The target was a DUF4365 domain-containing protein from Tetragenococcus.

Target sequence: MLTTSIISVQIRKVFYPFIIAKAKDGHYLYLSLTSKERKDSVFWEVMLRISEANLWLPLDKNTYQLLESDWLSV

Starting antibody Fv, with the heavy chain (HC) and light chain (LC) each numbered sequentially: VH: QITLKESGPTLVKPTQTLTLTCTFSGFSVSSDELLASWIRQPPGKALEWLASILGSDIKSYNPSLKSRLTVTKDTSKNQVVLTMTNMDPVDTATYYCARFDFYAYDYWGQGTLVTVSS VL: DIQMTQSPSSLSTSVGDRVTITCRASQDISNYLAWYQQKPGKAPKLLIYDATTLQSGVASRFSGSGSGTDFTFTISSLQPEDVATYFCQQSYNLPPTFGQGTKLEIK

Computed backbone of the complex, before any changes:
Amino acid sequence: MLTTSIISVQIRKVFYPFIIAKAKDGHYLYLSLTSKERKDSVFWEVMLRISEANLWLPLDKNTYQLLESDWLSV
Amino acid sequence: QITLKESGPTLVKPTQTLTLTCTFSGFSVSSDELLASWIRQPPGKALEWLASILGSDIKSYNPSLKSRLTVTKDTSKNQVVLTMTNMDPVDTATYYCARFDFYAYDYWGQGTLVTVSS
Amino acid sequence: DIQMTQSPSSLSTSVGDRVTITCRASQDISNYLAWYQQKPGKAPKLLIYDATTLQSGVASRFSGSGSGTDFTFTISSLQPEDVATYFCQQSYNLPPTFGQGTKLEIK
Repeated sequence: MLTTSIISVQIRKVFYPFIIAKAKDGHYLYLSLTSKERKDSVFWEVMLRISEANLWLPLDKNTYQLLESDWLSV
Repeated sequence: QITLKESGPTLVKPTQTLTLTCTFSGFSVSSDELLASWIRQPPGKALEWLASILGSDIKSYNPSLKSRLTVTKDTSKNQVVLTMTNMDPVDTATYYCARFDFYAYDYWGQGTLVTVSS
Repeated sequence: DIQMTQSPSSLSTSVGDRVTITCRASQDISNYLAWYQQKPGKAPKLLIYDATTLQSGVASRFSGSGSGTDFTFTISSLQPEDVATYFCQQSYNLPPTFGQGTKLEIK
């Protein structure tokens, strides 16, 4: 994966099954979630905590998918 | 200029299946920024959300109606399609399609009144 | 589901008057609240989002305030074209839910 395909986002809204994120340049986007992520209740709890803490996550800007290891390490 | 237009039957008999089509102009239904919704309004009552679909094809349904609803996209026609099974007179309402812009519904179709009666 | 309760249910007032409509959420929804105007036979028109932000192209006499559970919509000086039903909508959780509306009339 090229580093130029990765952007940083903050999670702005979590309302199942949608997640709205905001990139550093100010634009909003919807995350593209895998079936595994959508079905994982721990994932949703982690997303809420990340949103509340205003943390930045890496995202593939071409797929709008989270890099798989970042939320699994929680 | 973004516009939405609902089309479909205006009269449906009880137990029949309703199919409504929302045609987008000025915005692609395959955009990664699409969240389209179907929202209905019974005469004199509050709006009720039915279903949503993202450009990535992730879908969500009103839990009280989920068994009766299907939302899909037809990207070749730039359309979002709602199917609602087993229609009943209580389902008589104006049906809207609308686009969510991350904050609120900023574009709405004109709405189509669907009457369910024998 | 998050219930949205508006008051008053109807309001009759004079051109030039200040109009105030309130919306209460059954739980904290932060600022994820929008206000819409709906005229008979027409689709809703977005006026305000994020509780306080005026939608582009909307007249400055419209405003919103509040956060958490209590929200207020204000028309600073009522105009004849403002006769409509006004309602709030939360986008904090699915299902998005709508207030029943406030019917505004001119005396």

Binding was never measured, and every structure and outcome described here is a model's prediction.

The first candidate carried HC D32A, in CDR-H1, where the aspartate rested against target Y64. It scored far above the starting design and became the incumbent. The alanine kept the Y64 contact, and its backbone formed a hydrogen bond with the backbone of target Y30. HC F100 also gained a backbone hydrogen bond to Y30, and HC S56 settled against target S32. Removing a carboxylate that is costly to bury probably let the heavy chain approach closely enough to pair with this target strand.

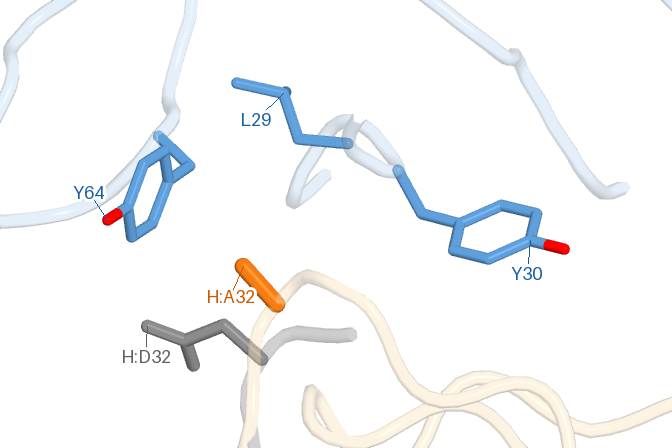
HC D32A beside target L29, Y30 and Y64, with the old side chain in gray, the new one in orange and target residues in blue. The close-ups each come from a single predicted structure, whose polar contacts are dashed; some don't hold up in repeat predictions, and the text doesn't count them.

LC Y92D replaced a CDR-L3 tyrosine that only grazed target K13 and F15. Computed binding went up, and the mutation was carried forward. The aspartate made a salt bridge and a backbone hydrogen bond with K13, while neighboring LC S91 lost its own backbone bond to that lysine. A negative charge apparently suited this spot better than a loosely engaged ring.

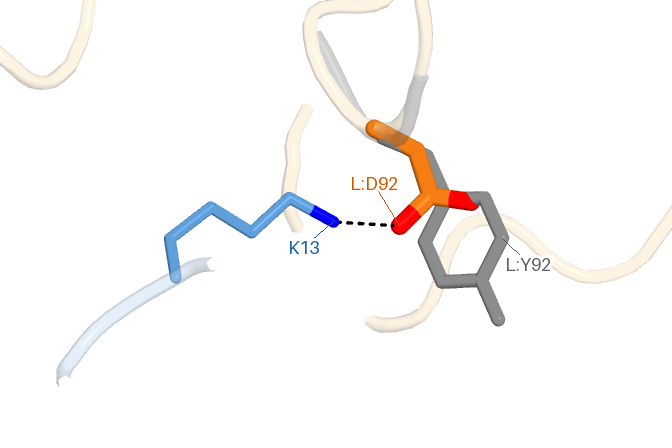
LC Y92D with target K13.

HC Y103F removed the hydroxyl from a CDR-H3 tyrosine that lay against target Y28 and hydrogen-bonded to it. This candidate scored level with the incumbent, so the tyrosine stayed. The phenylalanine lost the hydrogen bond but still touched Y28 and also reached target R12. Either the bond was worth little or the new contact made up for it.

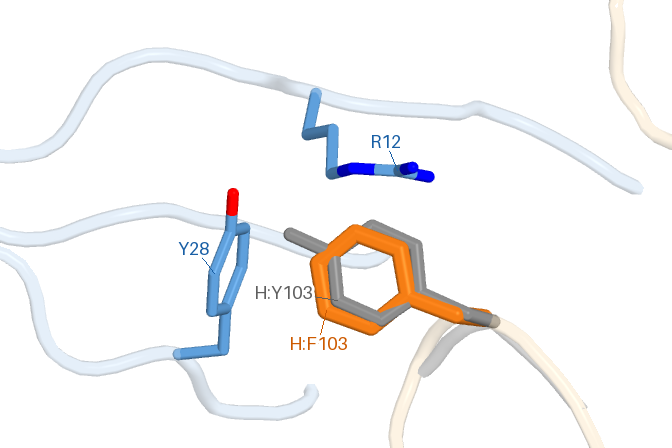
HC Y103F with target R12 and Y28.

HC F102V changed the adjacent CDR-H3 residue, whose ring lay across target I20, Y28, L29 and Y30. By the model, the candidate was far less likely to bind, and it was set aside. Valine reached only I20 and Y28, and the backbone hydrogen bond from HC F100 to target Y30 disappeared. The ring seemed both to cover the strand surface and to help position its own loop.

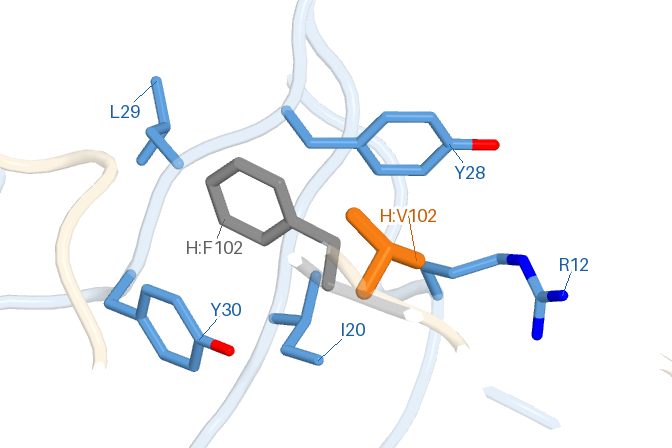
HC F102V with target R12, I20, Y28, L29 and Y30.

Next came LC P96F, at a CDR-L3 proline with no consistent target contact. The result was expected to be a stronger binder and took over as the incumbent. The new ring met target F15, which LC L94 already touched. The likely benefit was fuller burial of that aromatic side chain, which the proline had been too compact to reach.

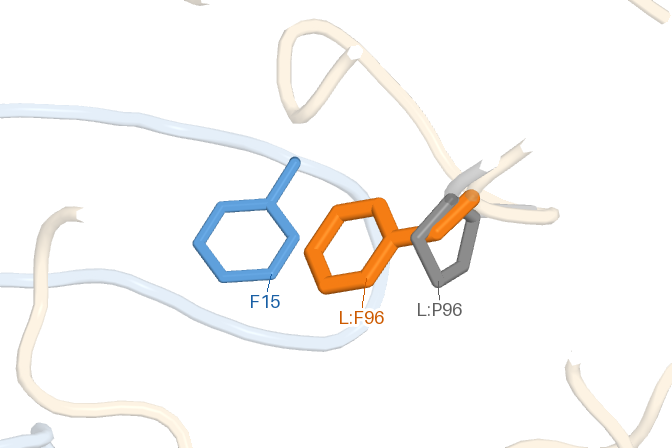
LC P96F with target F15.

LC F96E then exchanged that phenylalanine, in contact with target F15, for glutamate. Computed binding went down, and the phenylalanine was retained. The glutamate found no steady partner, and HC L35 lost a contact it had with F15 in the incumbent. LC D92 also lost its salt bridge and backbone bond to target K13, although LC S91 regained a backbone bond there. A charge was probably a poor match for this nonpolar patch and may have unsettled the rest of CDR-L3.

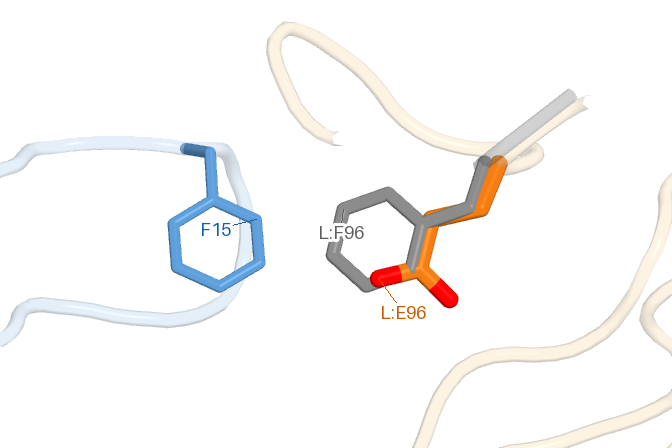
LC F96E with target F15.

HC F102V was tried on the incumbent that now included LC F96, where the HC F102 ring still spanned target I20, Y28, L29 and Y30. It scored below the incumbent, though less steeply than before, and was dropped. Valine again kept only I20 and Y28, and HC F100 again lost its bond to Y30. This time LC D92 also lost both interactions with target K13, whose backbone bond returned to LC S91. The shorter side chain may have shifted how both chains sat on the target.

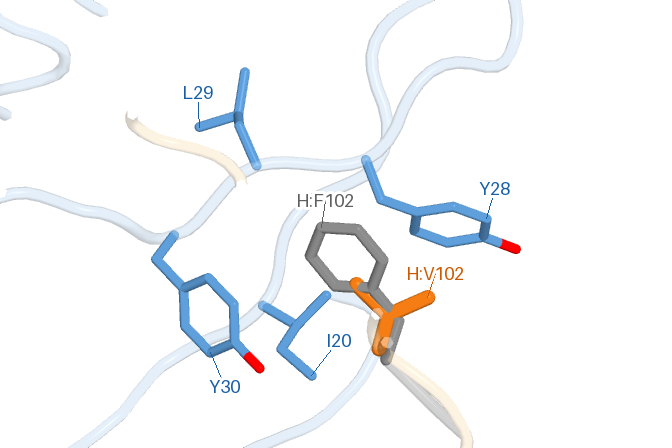
HC F102V with target I20, Y28, L29 and Y30.

HC K59E reversed the charge of a CDR-H2 residue that just brushed target P17 and F18. Computed binding was essentially unchanged, and the lysine remained. The glutamate was equally marginal to the same two residues, which suggested that charge mattered little at this edge of the interface.

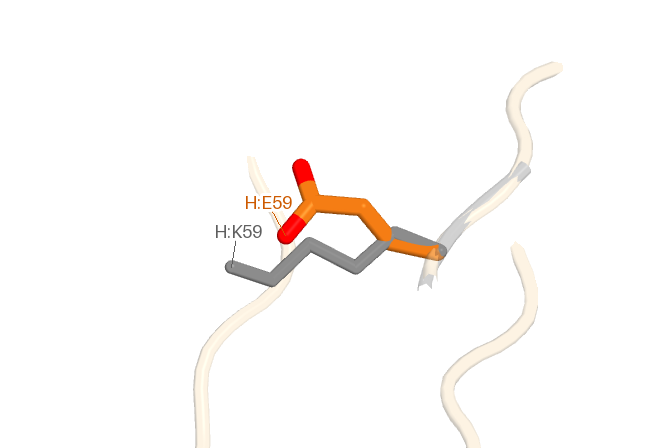
HC K59E, with no target residue near enough to be drawn.

Also in CDR-H2, HC S56G removed a small side chain that sat against target S32. The candidate was expected to be a weaker binder and was not kept. Glycine made no lasting contact, and the backbone pairing between HC A32 and target Y30 was lost as well. The serine contact, or the lower flexibility of serine, may have helped hold the neighboring CDR-H1 in place.

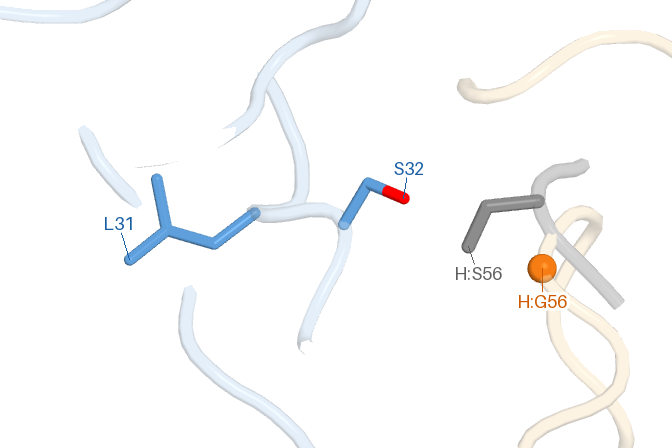
HC S56G with target L31 and S32.

HC F102L put leucine in place of the ring covering target I20, Y28, L29 and Y30. It scored below the incumbent, which stood. Leucine touched only I20 and Y28, and HC Y103 stopped packing against Y28. Target K13 traded its interactions with LC D92 for hydrogen bonds with LC S91. Since HC F100 kept its bond to Y30 here, the loss of that bond could not be the whole explanation at this position, and reduced coverage of L29 and Y30 was the likelier common cause.

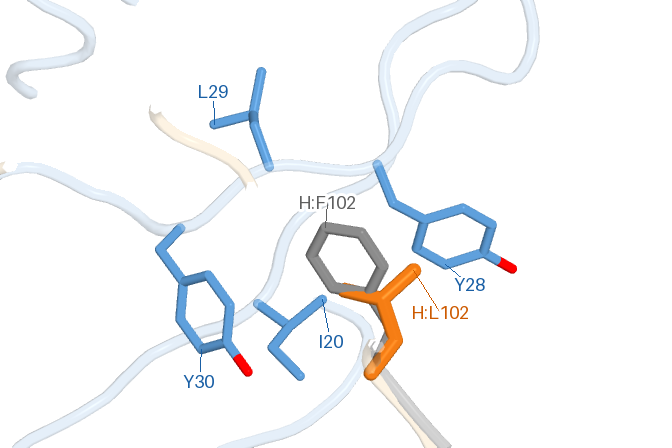
HC F102L with target I20, Y28, L29 and Y30.

LC S91W introduced tryptophan at a CDR-L3 serine that had only a glancing contact with target K13. The model found it about as likely to bind as the incumbent, and the serine stayed. The indole touched target R12, K13, F15 and I20, and LC D50 gained a salt bridge with R12. However, HC Y103 lost both its hydrogen bond and its packing with target Y28. Gains on the light chain appeared to be offset by losses on the heavy chain.

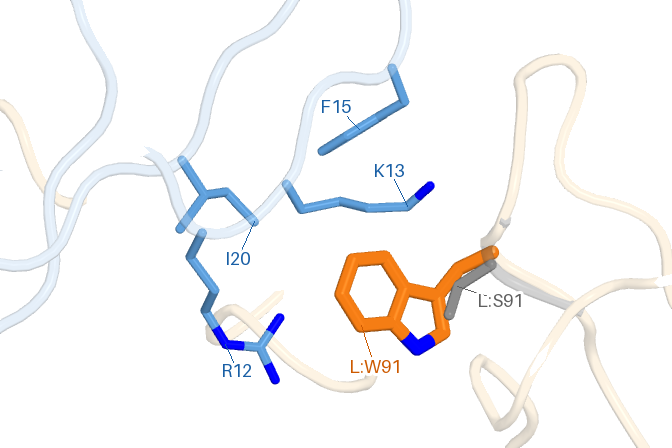
LC S91W with target R12, K13, F15 and I20.

HC L35G removed a CDR-H1 side chain nestled among target F15, F18 and Y30. Computed binding fell, so the leucine was kept. Glycine retained only a faint contact with Y30, and HC F100 lost its backbone bond to that residue. The mutation probably left a gap where the leucine had filled the space between aromatic rings.

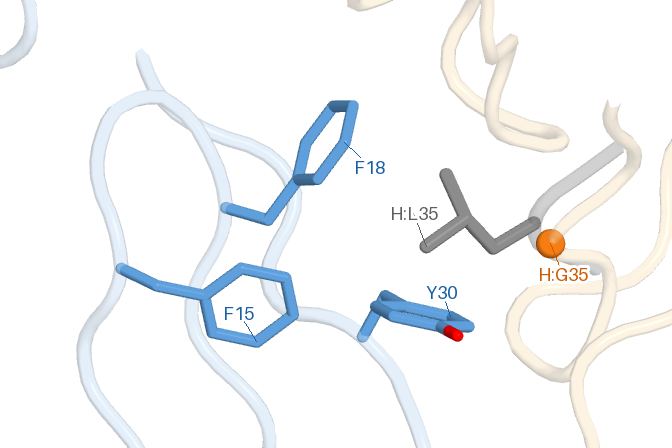
HC L35G with target F15, F18 and Y30.

HC F102I substituted isoleucine for the phenylalanine on target I20, Y28, L29 and Y30. The model rated this candidate less likely to bind, and it was not adopted. Like valine and leucine, isoleucine reached only I20 and Y28. The backbone bonds from HC F100 to Y30 and from LC D92 to target K13 were lost, as was the packing of HC Y103 against Y28, while LC S91 gained hydrogen bonds to K13. Hydrophobicity alone seemed insufficient without the length and flat face of the ring.

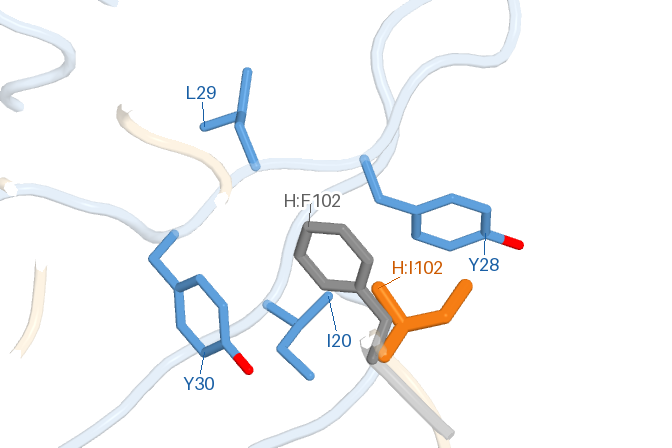
HC F102I with target I20, Y28, L29 and Y30.

HC A32P altered the alanine that touched target Y64 and paired with the backbone of target Y30. It scored about the same as the incumbent, and the alanine remained. Proline preserved both interactions. Because proline has no amide hydrogen, the bond presumably used the binder's carbonyl, leaving room for either compact, uncharged residue.

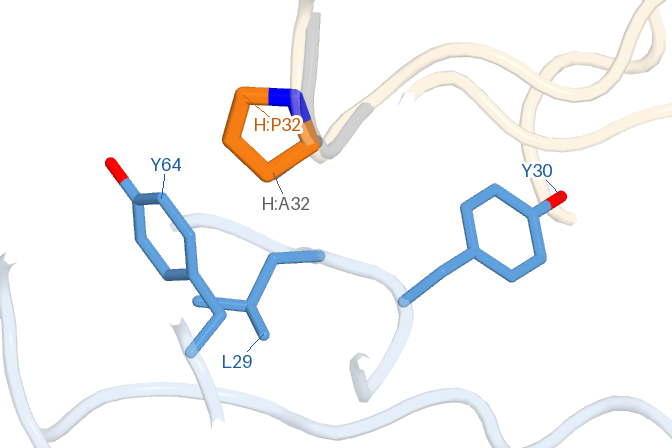
HC A32P with target L29, Y30 and Y64.

HC Y103W enlarged the ring that packed against target Y28 and hydrogen-bonded to it. Computed binding held steady, and the incumbent was unchanged. Tryptophan kept the packing without the hydrogen bond. Together with the phenylalanine variant, this suggested that the tyrosine hydroxyl was dispensable.

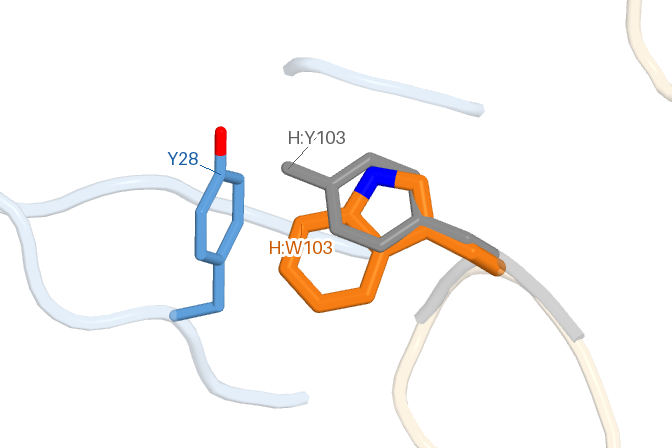
HC Y103W with target Y28.

The best design overall combined HC D32A, LC Y92D and LC P96F. It scored far above the starting design, and its interface was predicted with confidence.

Final sequence: VH: QITLKESGPTLVKPTQTLTLTCTFSGFSVSSAELLASWIRQPPGKALEWLASILGSDIKSYNPSLKSRLTVTKDTSKNQVVLTMTNMDPVDTATYYCARFDFYAYDYWGQGTLVTVSS VL: DIQMTQSPSSLSTSVGDRVTITCRASQDISNYLAWYQQKPGKAPKLLIYDATTLQSGVASRFSGSGSGTDFTFTISSLQPEDVATYFCQQSDNLPFTFGQGTKLEIK

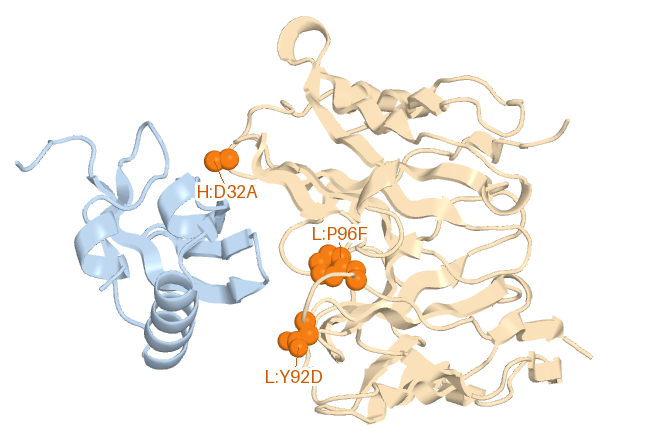
The whole final complex, with the target in pale blue, the binder in pale orange and the side chains that differ from the start as orange spheres.

Overall, the predictions favored a binder that covered the target's hydrophobic strand surface at F15, F18, I20, Y28 and Y30 and made backbone hydrogen bonds to Y30. That meant phenylalanine at HC 102, the nonpolar bulk of leucine at HC 35, and a compact, uncharged alanine or proline at HC 32. They also favored serine at HC 56 against target S32, phenylalanine at LC 96 against target F15, and aspartate at LC 92 beside target K13. HC S52, L54, I58 and S60, along with LC L94, surrounded target F18 but were never varied, so their preferences remained unknown.

HC 103 accepted each aromatic residue tried, HC 59 accepted either charge, and extra bulk at LC 91 brought no net gain. The choices to avoid, by the model, were aliphatic replacements at HC 102, glycine at HC 35 or HC 56, and acidic side chains at HC 32 or LC 96. An added acid was favored only where it had a positive partner, target K13.